The target is primosomal replication protein N from unclassified Nitrosomonadales, or possibly one domain of it.

Target sequence: MNNFSLEGEIVHLDSLRFTPAGLPVLGMRIKHQSKQSEAALSKTVNLEIEAVVIGKLTETGFKLGDKCLFHGFLEKRSLKSNQIIFHITQINK

Starting nanobody, numbered sequentially like the target: EVQLQASGGGFVQPGGSLRLSCAASGSTSNVIMIGWFRQAPGKEREFVSAIRLDSSGKSYYADSVKGRFTISRDNSKNTVYLQMNSLRAEDTATYYCAPLYANSDGGGFSYWGQGTQVTVSS

In silico complex, binder last:
């Protein structure tokens, strides 16, 4: 099971690009802040994560500052990278 | 469905220019972009440029061609052009144009037709 959901704000949008097969790819960076409970302690969680949207979802009309609930899965940028990319497959506004 | 015809290829010296045409026939009502791709023998097909058909007219370019190539459209002729300036040997390839449909299940450019050959050689 590799299901990941994150509520966040788009703080960066890349230019649209295309794979050799002709699929549109749109990169973005999503900022998240929340309060979490861990070992009975309250903590404020802050993160930014790199994300991509591929195919028809690129036509959603994303704008900087959009706040959404994003769903998808996580994968490494490449076989040799430790960087994690959030592959978004569904969006709720 | 849209039918796209690429033309305008040829032989040119380095530093020269060519203009490719992508003429559309049939319905474009569900087509959101027309794009140019190229493929040299033994290499993967790669994105070159695309232009939106909506009122924005926004254009996109691969980094390797920015500043040298310009995509444009003429709605009265149902034609998209790729003006290629400052051509280099590495631009040698078969160039294809293709539509991107709004309702495509895969969401990508499709319906590849015949290409037009561009050869840049001294």
């Amino acid at each position: 099971m590799n299901n990941f959901s994150l509520e966040g704000e788009i703080v960066h949008l890349d230019s649209l690009r295309f794979t050799p097969a002709g699929l549109p790819v749109l990169g973005m960076r999503i900022k998240h802040q929340s309060k979490q409970s861990e070992a009975a302690l309250s903590k404020t969680v802050n993160l930014e994560i790199e994300a991509v949207v591929i195919g028809k979802l690129t036509e959603t009309g994303f704008k900087l500052g959009d706040k959404c609930l994003f769903h998808g899965f996580l994968e490494k940028r490449s076989l040799k990278s430790n960087q994690i990319i959030f592959h978004i497959t569904q969006i709720n506004k | 469905e849209v039918q796209l015809q690429a033309s305008g290829g040829g032989f040119v010296q380095p530093g020269g220019s060519l203009r490719l045409s992508c003429a559309a026939s049939g319905s474009t009502s569900n087509v959101i972009m027309i794009g140019w791709f190229r493929q040299a023998p033994g290499k993967e097909r790669e994105f070159v440029s695309a232009i939106r058909l909506d009122s924005s007219g926004k254009s996109y370019y691969a980094d390797s061609v920015k500043g040298r190539f310009t995509i444009s459209r003429d709605n009265s002729k149902n034609t998209v052009y790729l003006q290629m300036n400052s051509l280099r040997a590495e631009d040698t390839a078969t160039y294809y144009c293709a539509p991107l449909y709004a309702n495509s299940d895969g969401g990508g450019f499709s319906y590849w037709g015949q290409g037009t050959q561009v050869t840049v050689s001294s």

All structures and binding changes here were predicted by a computational model, and none was measured.

The first trial made four substitutions in the binder: I32F, G106Y, G108H and F109S. Ile32, in CDR1, had rested against the target's Glu59. In CDR3, the two glycines had grazed the target around Leu23, while Phe109 had packed on the target's Phe18 and Gly22 and formed a backbone hydrogen bond with Gly22. Computed binding went down sharply, and the model could not place the variant reliably. Serine cannot replace a ring's hydrophobic surface, though the added bulk elsewhere may also have mattered.

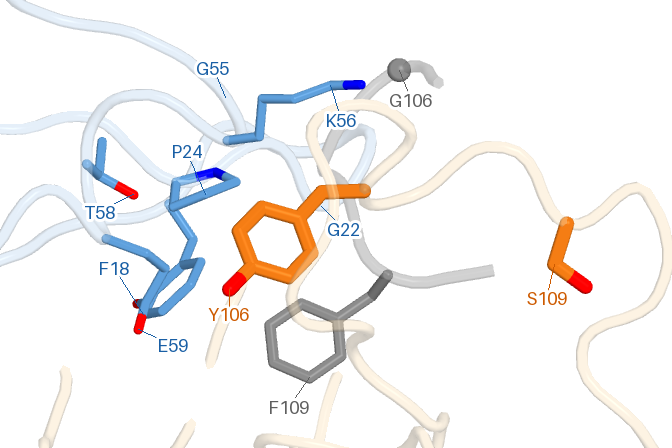
G106Y and F109S overlaid on the earlier pose near target Phe18, Gly22 and Lys56, with old side chains gray, new ones orange and target residues blue. In every panel, a dashed line is a polar contact in that particular model; some don't hold up in repeat predictions, and the text doesn't count them.

The second trial paired R52G with F109M. The binder's Arg52, in CDR2, had formed a salt bridge with target Glu59, and its Phe109 had lain against target Phe18. By the score, the variant was far inferior to the starting design, and its position was uncertain. Glycine offers no charge, and methionine is more flexible than a flat ring, so two separate anchors may have weakened together.

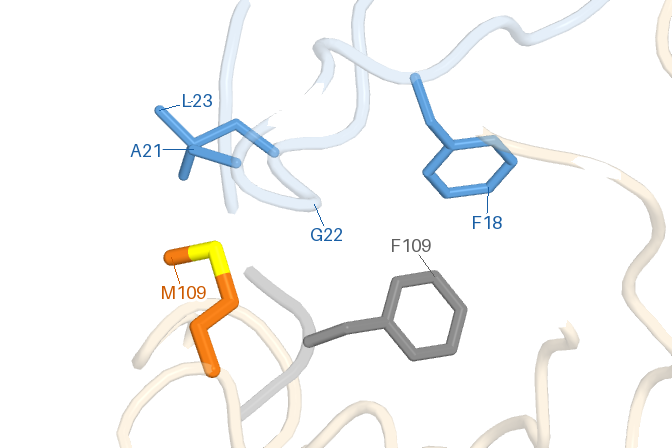
F109M overlaid on the earlier pose, with target Phe18, Ala21, Gly22 and Leu23.

Next came M33R, R52L, G108H and F109L. The binder's Met33, in CDR1, had shared target Phe18 with Phe109, Arg52 had supplied the salt bridge, and Gly108 had skimmed target residues 22 to 24. Computed binding fell a long way, with no dependable pose. Putting a charge beside an aromatic patch while removing one beside a glutamate plausibly mismatched both sites.

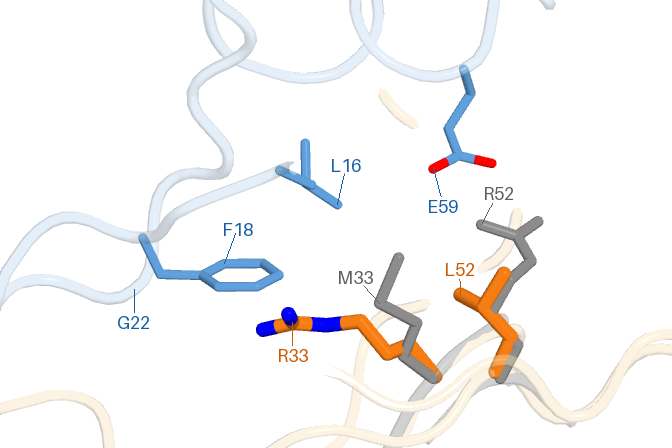
M33R and R52L overlaid on the earlier pose, with target Leu16, Phe18 and Glu59.

The fourth trial combined M33A, shortening a side chain that touched target Phe18, with Y101D, at a CDR3 position that had no consistent target contact. The result was inferior by the score, and the binder's placement was unclear. Alanine probably covered less of the target's ring, although losing the tyrosine could also have altered the loop's shape.

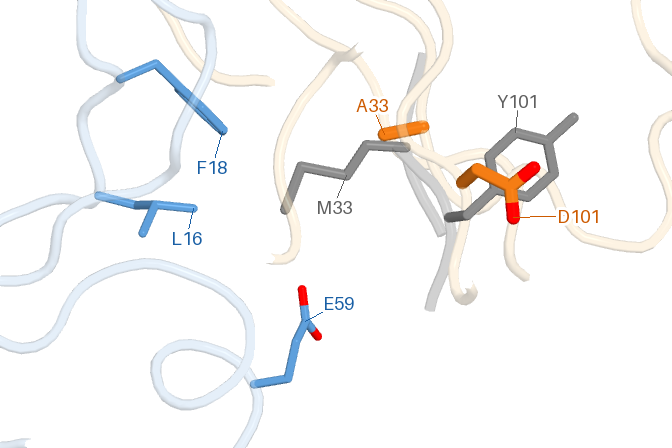
M33A and Y101D, with target Leu16, Phe18 and Glu59.

The fifth trial tested I32F, S104G, G106K and F109Y. The binder's Ile32 and Phe109 had packed on target Glu59 and Phe18 respectively, Ser104 had brushed target Lys56, and Gly106 had brushed target Leu23 and Gly55. Computed binding dropped steeply, and no convincing complex emerged. A new lysine near the target's Lys56 could be repelled, but any of the four substitutions might have been responsible.

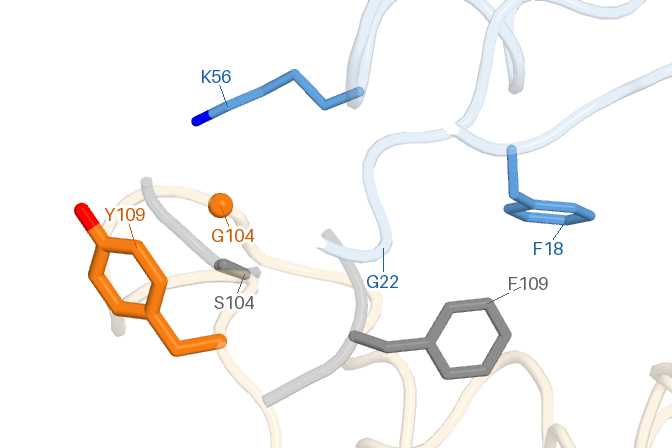
F109Y and S104G overlaid on the earlier pose, with target Phe18, Gly22 and Lys56.

In the sixth trial, R52K changed the salt bridge partner of target Glu59, and G107L replaced a CDR3 glycine lying lightly against target Leu23, Pro24, Gly55 and Lys56. This pair was far inferior by the score and lacked a reliable pose. Lysine keeps the charge but lacks arginine's forked hydrogen-bonding tip, and leucine may have been too large for the glycine's space.

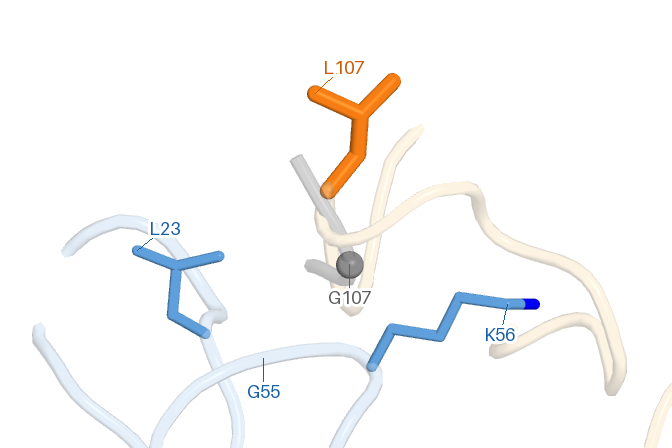
G107L, with target Leu23, Gly55 and Lys56.

The seventh trial brought R52H, G107T, G108P and F109R, replacing the binder's salt-bridging arginine, two glycines near target Leu23 and Pro24, and the ring on target Phe18. Down went computed binding, by a wide margin, and the model found no settled arrangement. Histidine is shorter than arginine and usually neutral, while proline restricts the backbone, so both charge pairing and loop shape may have suffered.

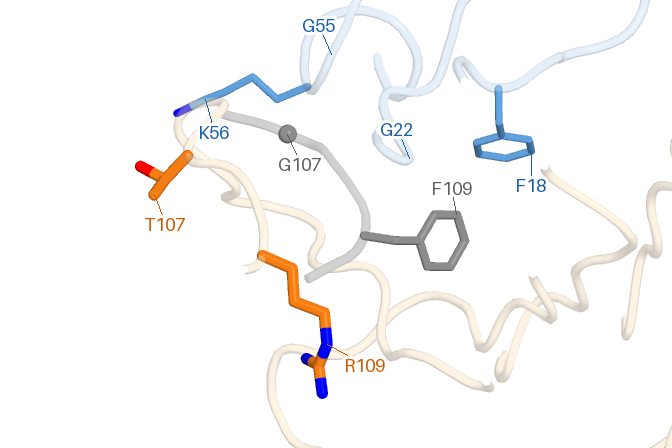
F109R and G107T overlaid on the earlier pose, with target Phe18, Gly22, Gly55 and Lys56.

The eighth trial applied I32L and G106E to the starting design, in which Ile32 touched target Glu59 and Gly106 grazed target Leu23 and Gly55. Computed binding went up, making this the best design so far, and both substitutions were carried forward. Leu32 kept the Glu59 contact, Glu106 added a faint touch on target Lys56, and the binder's framework Glu44 now packed on target Pro20. A negative charge near that lysine may have helped, although no salt bridge appeared and neither substitution was tested alone.

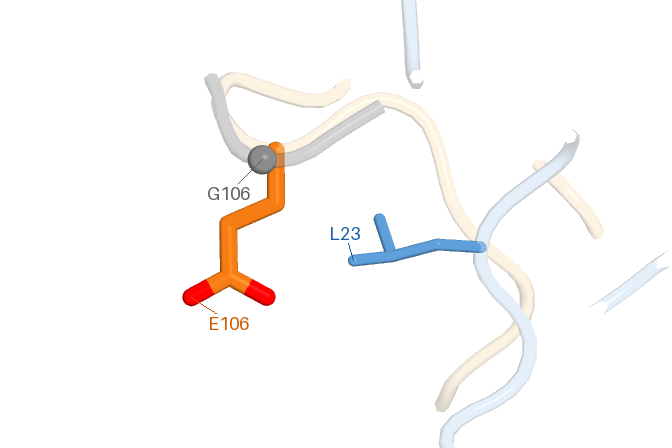
G106E, with target Leu23.

R52F, S104A, D105G and G107N made up the ninth trial. The binder's Arg52 had paired with target Glu59, and the other three residues had all made slight contact with target Lys56. The variant was far inferior to the best design so far by the score, and could not be placed with confidence. It had given up charges complementary to both of those target residues, a plausible cause.

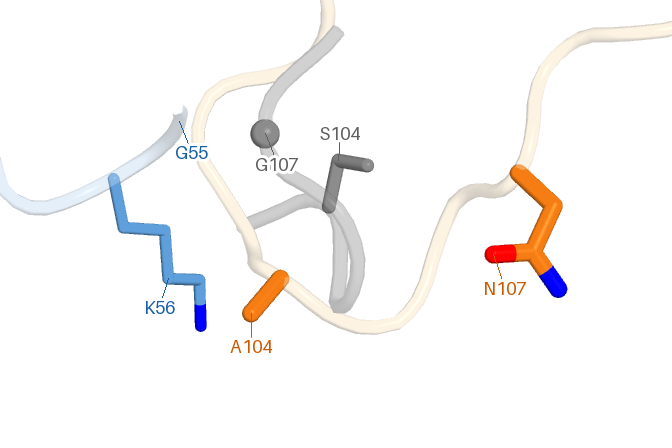
G107N and S104A overlaid on the earlier pose, with target Gly55 and Lys56.

The tenth trial was a single substitution, G108R, where the binder's glycine had only skimmed target Gly22, Leu23 and Pro24. It proved superior by the score and joined the best design so far. Arg108 packed against target Gly22 and Leu23. With no salt bridge involved, the likely benefit was its long side chain lying along a surface that glycine had left uncovered.

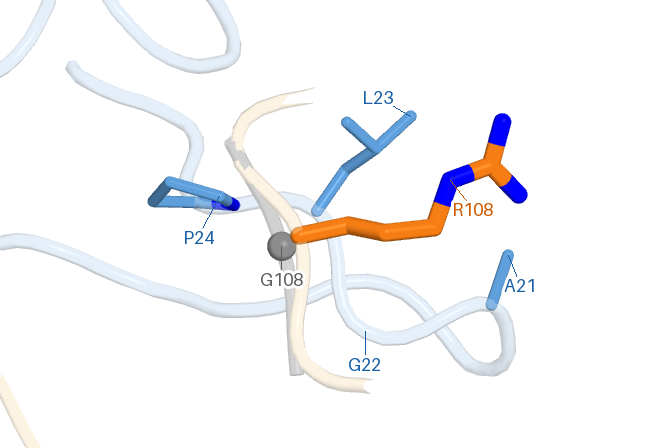
G108R, with target Ala21, Gly22, Leu23 and Pro24.

The eleventh trial introduced L100R and S104T in CDR3. Leu100 had made no lasting target contact, and Ser104 had just reached target Lys56. Computed binding held about level, so neither was kept. Yet Arg100 packed on target Pro24 and Glu59, hydrogen-bonded to Thr58 and formed a salt bridge with Glu59. Thr104 still only brushed target Lys56, while the binder's Glu106 gained a backbone hydrogen bond to it. The binder's Tyr60 lost contact with target Phe18, which, along with the cost of stripping water from charged groups, may have offset the gains.

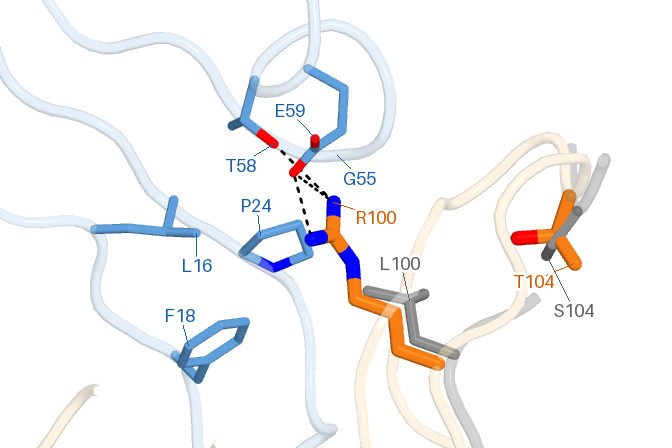
L100R and S104T, with target Phe18, Pro24, Thr58 and Glu59.

The twelfth trial tried M33I, G107S, R108G and F109Y. The binder's Met33 and Phe109 had met target Phe18, Gly107 had sat lightly by target Gly55 and Lys56, and Arg108 had covered target Gly22 and Leu23. A large fall in computed binding followed, with no trustworthy pose. Reverting Arg108 removed an established gain, and even mild changes around Phe18 may have added to the loss.

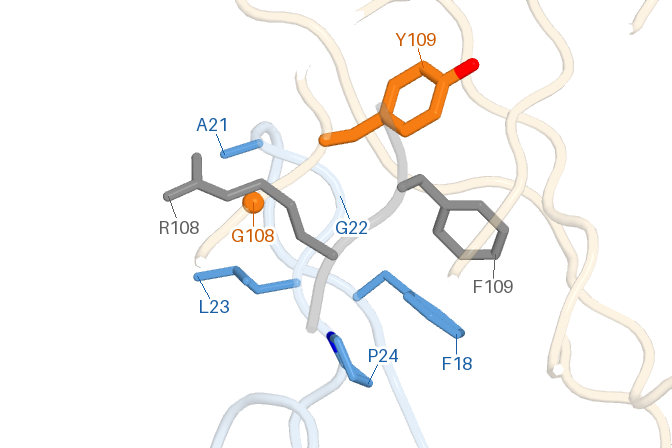
F109Y and R108G, with target Phe18, Gly22, Leu23 and Pro24.

The thirteenth trial took G107S alone, at the glycine that grazed target Leu23, Pro24, Gly55 and Lys56. By the score it was far inferior. Ser107 packed on target Gly55 and Lys56 and hydrogen-bonded to Glu59, and the binder's Phe37 gained contact with target Phe18, but Arg52 lost its salt bridge to Glu59. In this setting the serine seemingly shifted the interface, exchanging a charged pair for less valuable contacts.

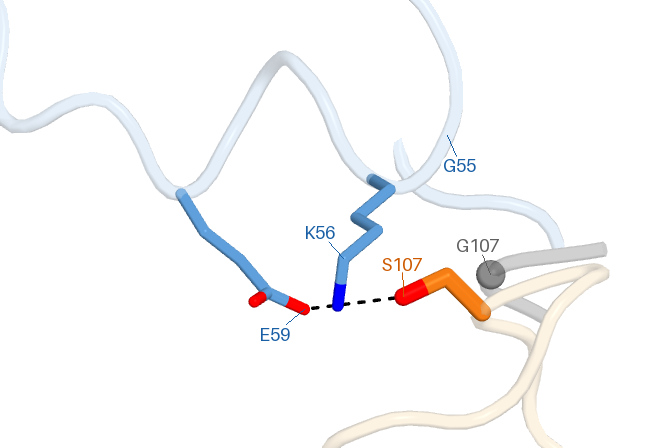
G107S, with target Gly55, Lys56 and Glu59.

The fourteenth trial combined L100R, A102L, S104T and G107S. The binder's Leu100 and Ala102 had no regular target contacts, while Ser104 and Gly107 had lightly touched target Lys56. Computed binding rose, and all four entered the best design so far.

Arg100 again engaged target Pro24, Thr58 and Glu59. Leu102 packed on target Lys56 and Glu59, Ser107 packed on Lys56, and Thr104 still grazed it. The binder's Asp105 gained a backbone hydrogen bond to Lys56 and its Glu106 packed on target Leu23, although its Tyr60 left target Phe18. This time the Arg52 salt bridge survived. Leucine against the hydrocarbon stems of two charged residues may have steadied the loop enough to accommodate serine, but A102L was never tested alone.

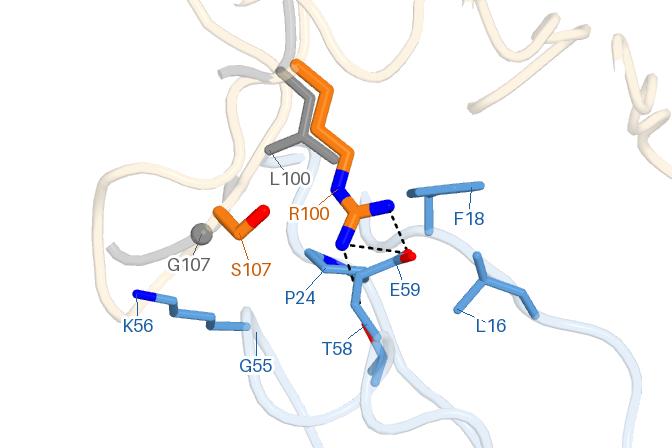
L100R and G107S, with target Pro24, Lys56, Thr58 and Glu59.

The fifteenth trial made R100P, L102F, S107G and R108G. The binder's Arg100 had bonded to target Thr58 and Glu59, and Leu102 and Ser107 had pressed on target Lys56. Arg108, still on target Leu23, had by now been hydrogen-bonding to the backbone of target Ala21. Computed binding went far down, leaving the pose unresolved. Changing so many CDR3 contacts together probably left the loop poorly supported.

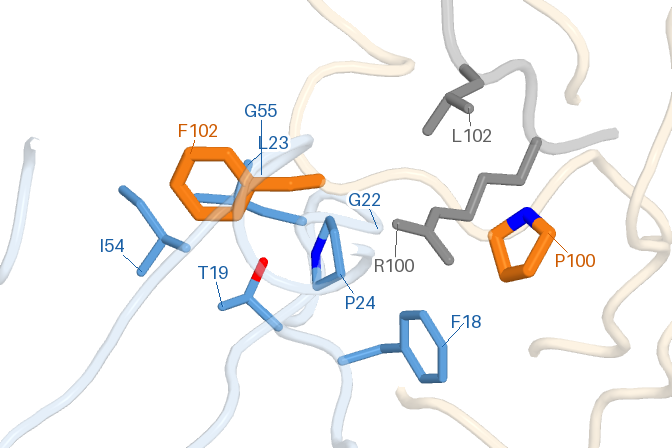
R100P and L102F overlaid on the earlier pose, with target Leu23, Pro24 and Gly55.

R108Y, the sixteenth trial, replaced only the arginine that bonded to target Ala21 and lay on Leu23. The tyrosine variant was much inferior by the score and had no reliable placement. Size alone was apparently insufficient here, perhaps because a rigid ring could not follow the surface and reach the backbone as arginine did.

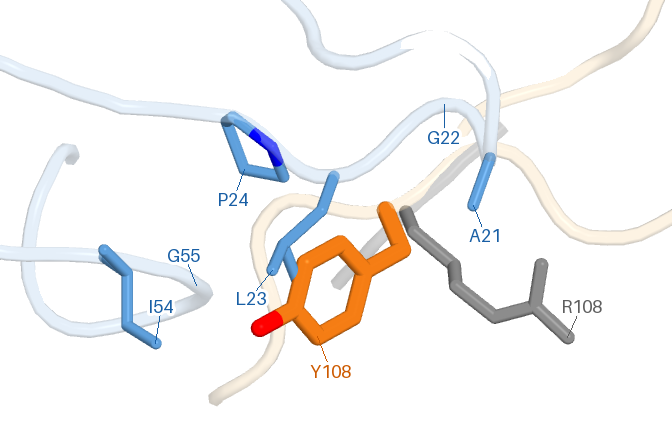
R108Y overlaid on the earlier pose, with target Ala21, Gly22, Leu23 and Pro24.

The seventeenth trial exchanged two binder arginines through R100F and R108G. The first had contacted target Pro24, Thr58 and Glu59, and the second target Ala21 and Leu23. Computed binding declined heavily. Phe100 retained only Pro24, and Gly108 merely skimmed the surface. The binder's Leu102 and Asp105 lost their contacts with target Lys56, and its Glu106 no longer packed on target Leu23. A backbone hydrogen bond from binder Thr104 to Lys56 and the return of binder Tyr60 to target Phe18 did not compensate, suggesting that the arginines had helped position the whole loop.

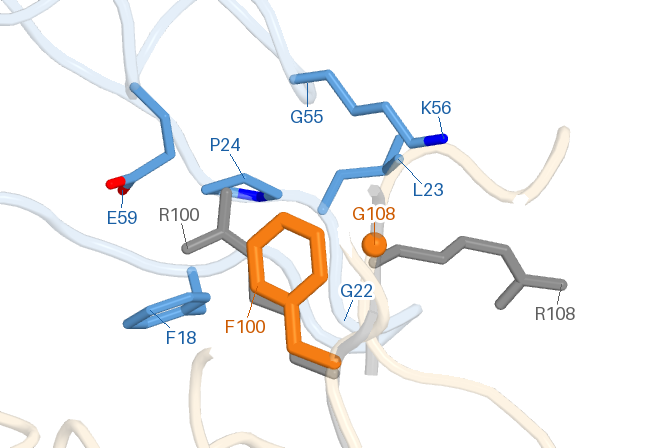
R100F and R108G, with target Leu23, Pro24, Lys56 and Glu59.

The eighteenth trial joined R100F to F109M, altering the binder's links to target Thr58 and Glu59 and its packing on target Phe18 and Gly22. The score rated it far inferior, and its position was again uncertain. Phenylalanine cannot make arginine's polar bonds, and methionine may have fitted Phe18 less well, but their effects could not be separated.

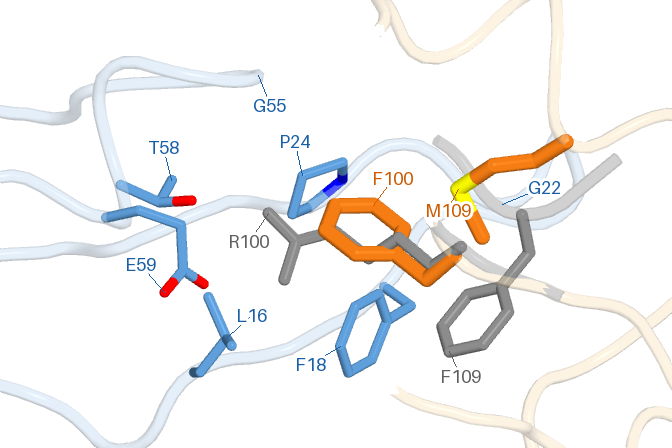
R100F and F109M overlaid on the earlier pose, with target Phe18, Gly22, Thr58 and Glu59.

The nineteenth trial tested L102F by itself, at the leucine packed against target Lys56 and Glu59. Computed binding went down substantially. Phe102 made no stable target contact, the binder's Asp105 lost its backbone hydrogen bond to Lys56, and its Glu106 stopped packing on target Leu23. The larger ring probably did not fit and displaced the neighboring loop.

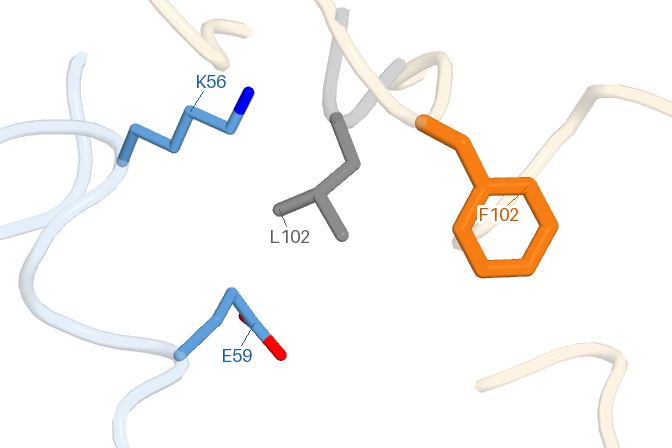
L102F, with target Lys56 and Glu59.

The best design overall came from the fourteenth trial and carried I32L, L100R, A102L, S104T, G106E, G107S and G108R. It was far superior to the start by the score, though its predicted interface was only moderately confident.

Final sequence: EVQLQASGGGFVQPGGSLRLSCAASGSTSNVLMIGWFRQAPGKEREFVSAIRLDSSGKSYYADSVKGRFTISRDNSKNTVYLQMNSLRAEDTATYYCAPRYLNTDESRFSYWGQGTQVTVSS

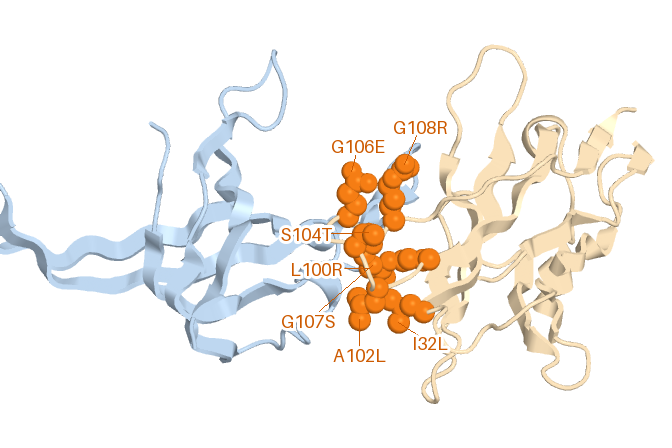
The final complex, with the target pale blue, the binder pale orange and side chains that differ from the start as orange spheres.

The predictions favor a binder that covers two neighboring patches of this target. Around target Phe18 and Gly22, they favor hydrophobic packing from the binder's Met33, Phe37, Phe47 and Phe109, with the last also making a backbone hydrogen bond. Every variant that changed Met33 or Phe109 lost computed binding, though always alongside other substitutions. Beside them, a long, flexible hydrogen-bond donor, Arg108, suited target Ala21 and Leu23 better than glycine or tyrosine.

At the helical patch of target Lys56, Thr58 and Glu59, the predictions favor arginines at binder positions 52 and 100 to pair with Glu59, leucines at 32 and 102 for packing, and a loop backbone able to bond to Lys56, with acidic side chains nearby. They argue against losing the Arg52 salt bridge and against aromatic rings at binder positions 100, 102 or 108. Position 107 appears to need a small residue, with serine tolerated only when the surrounding loop changed with it.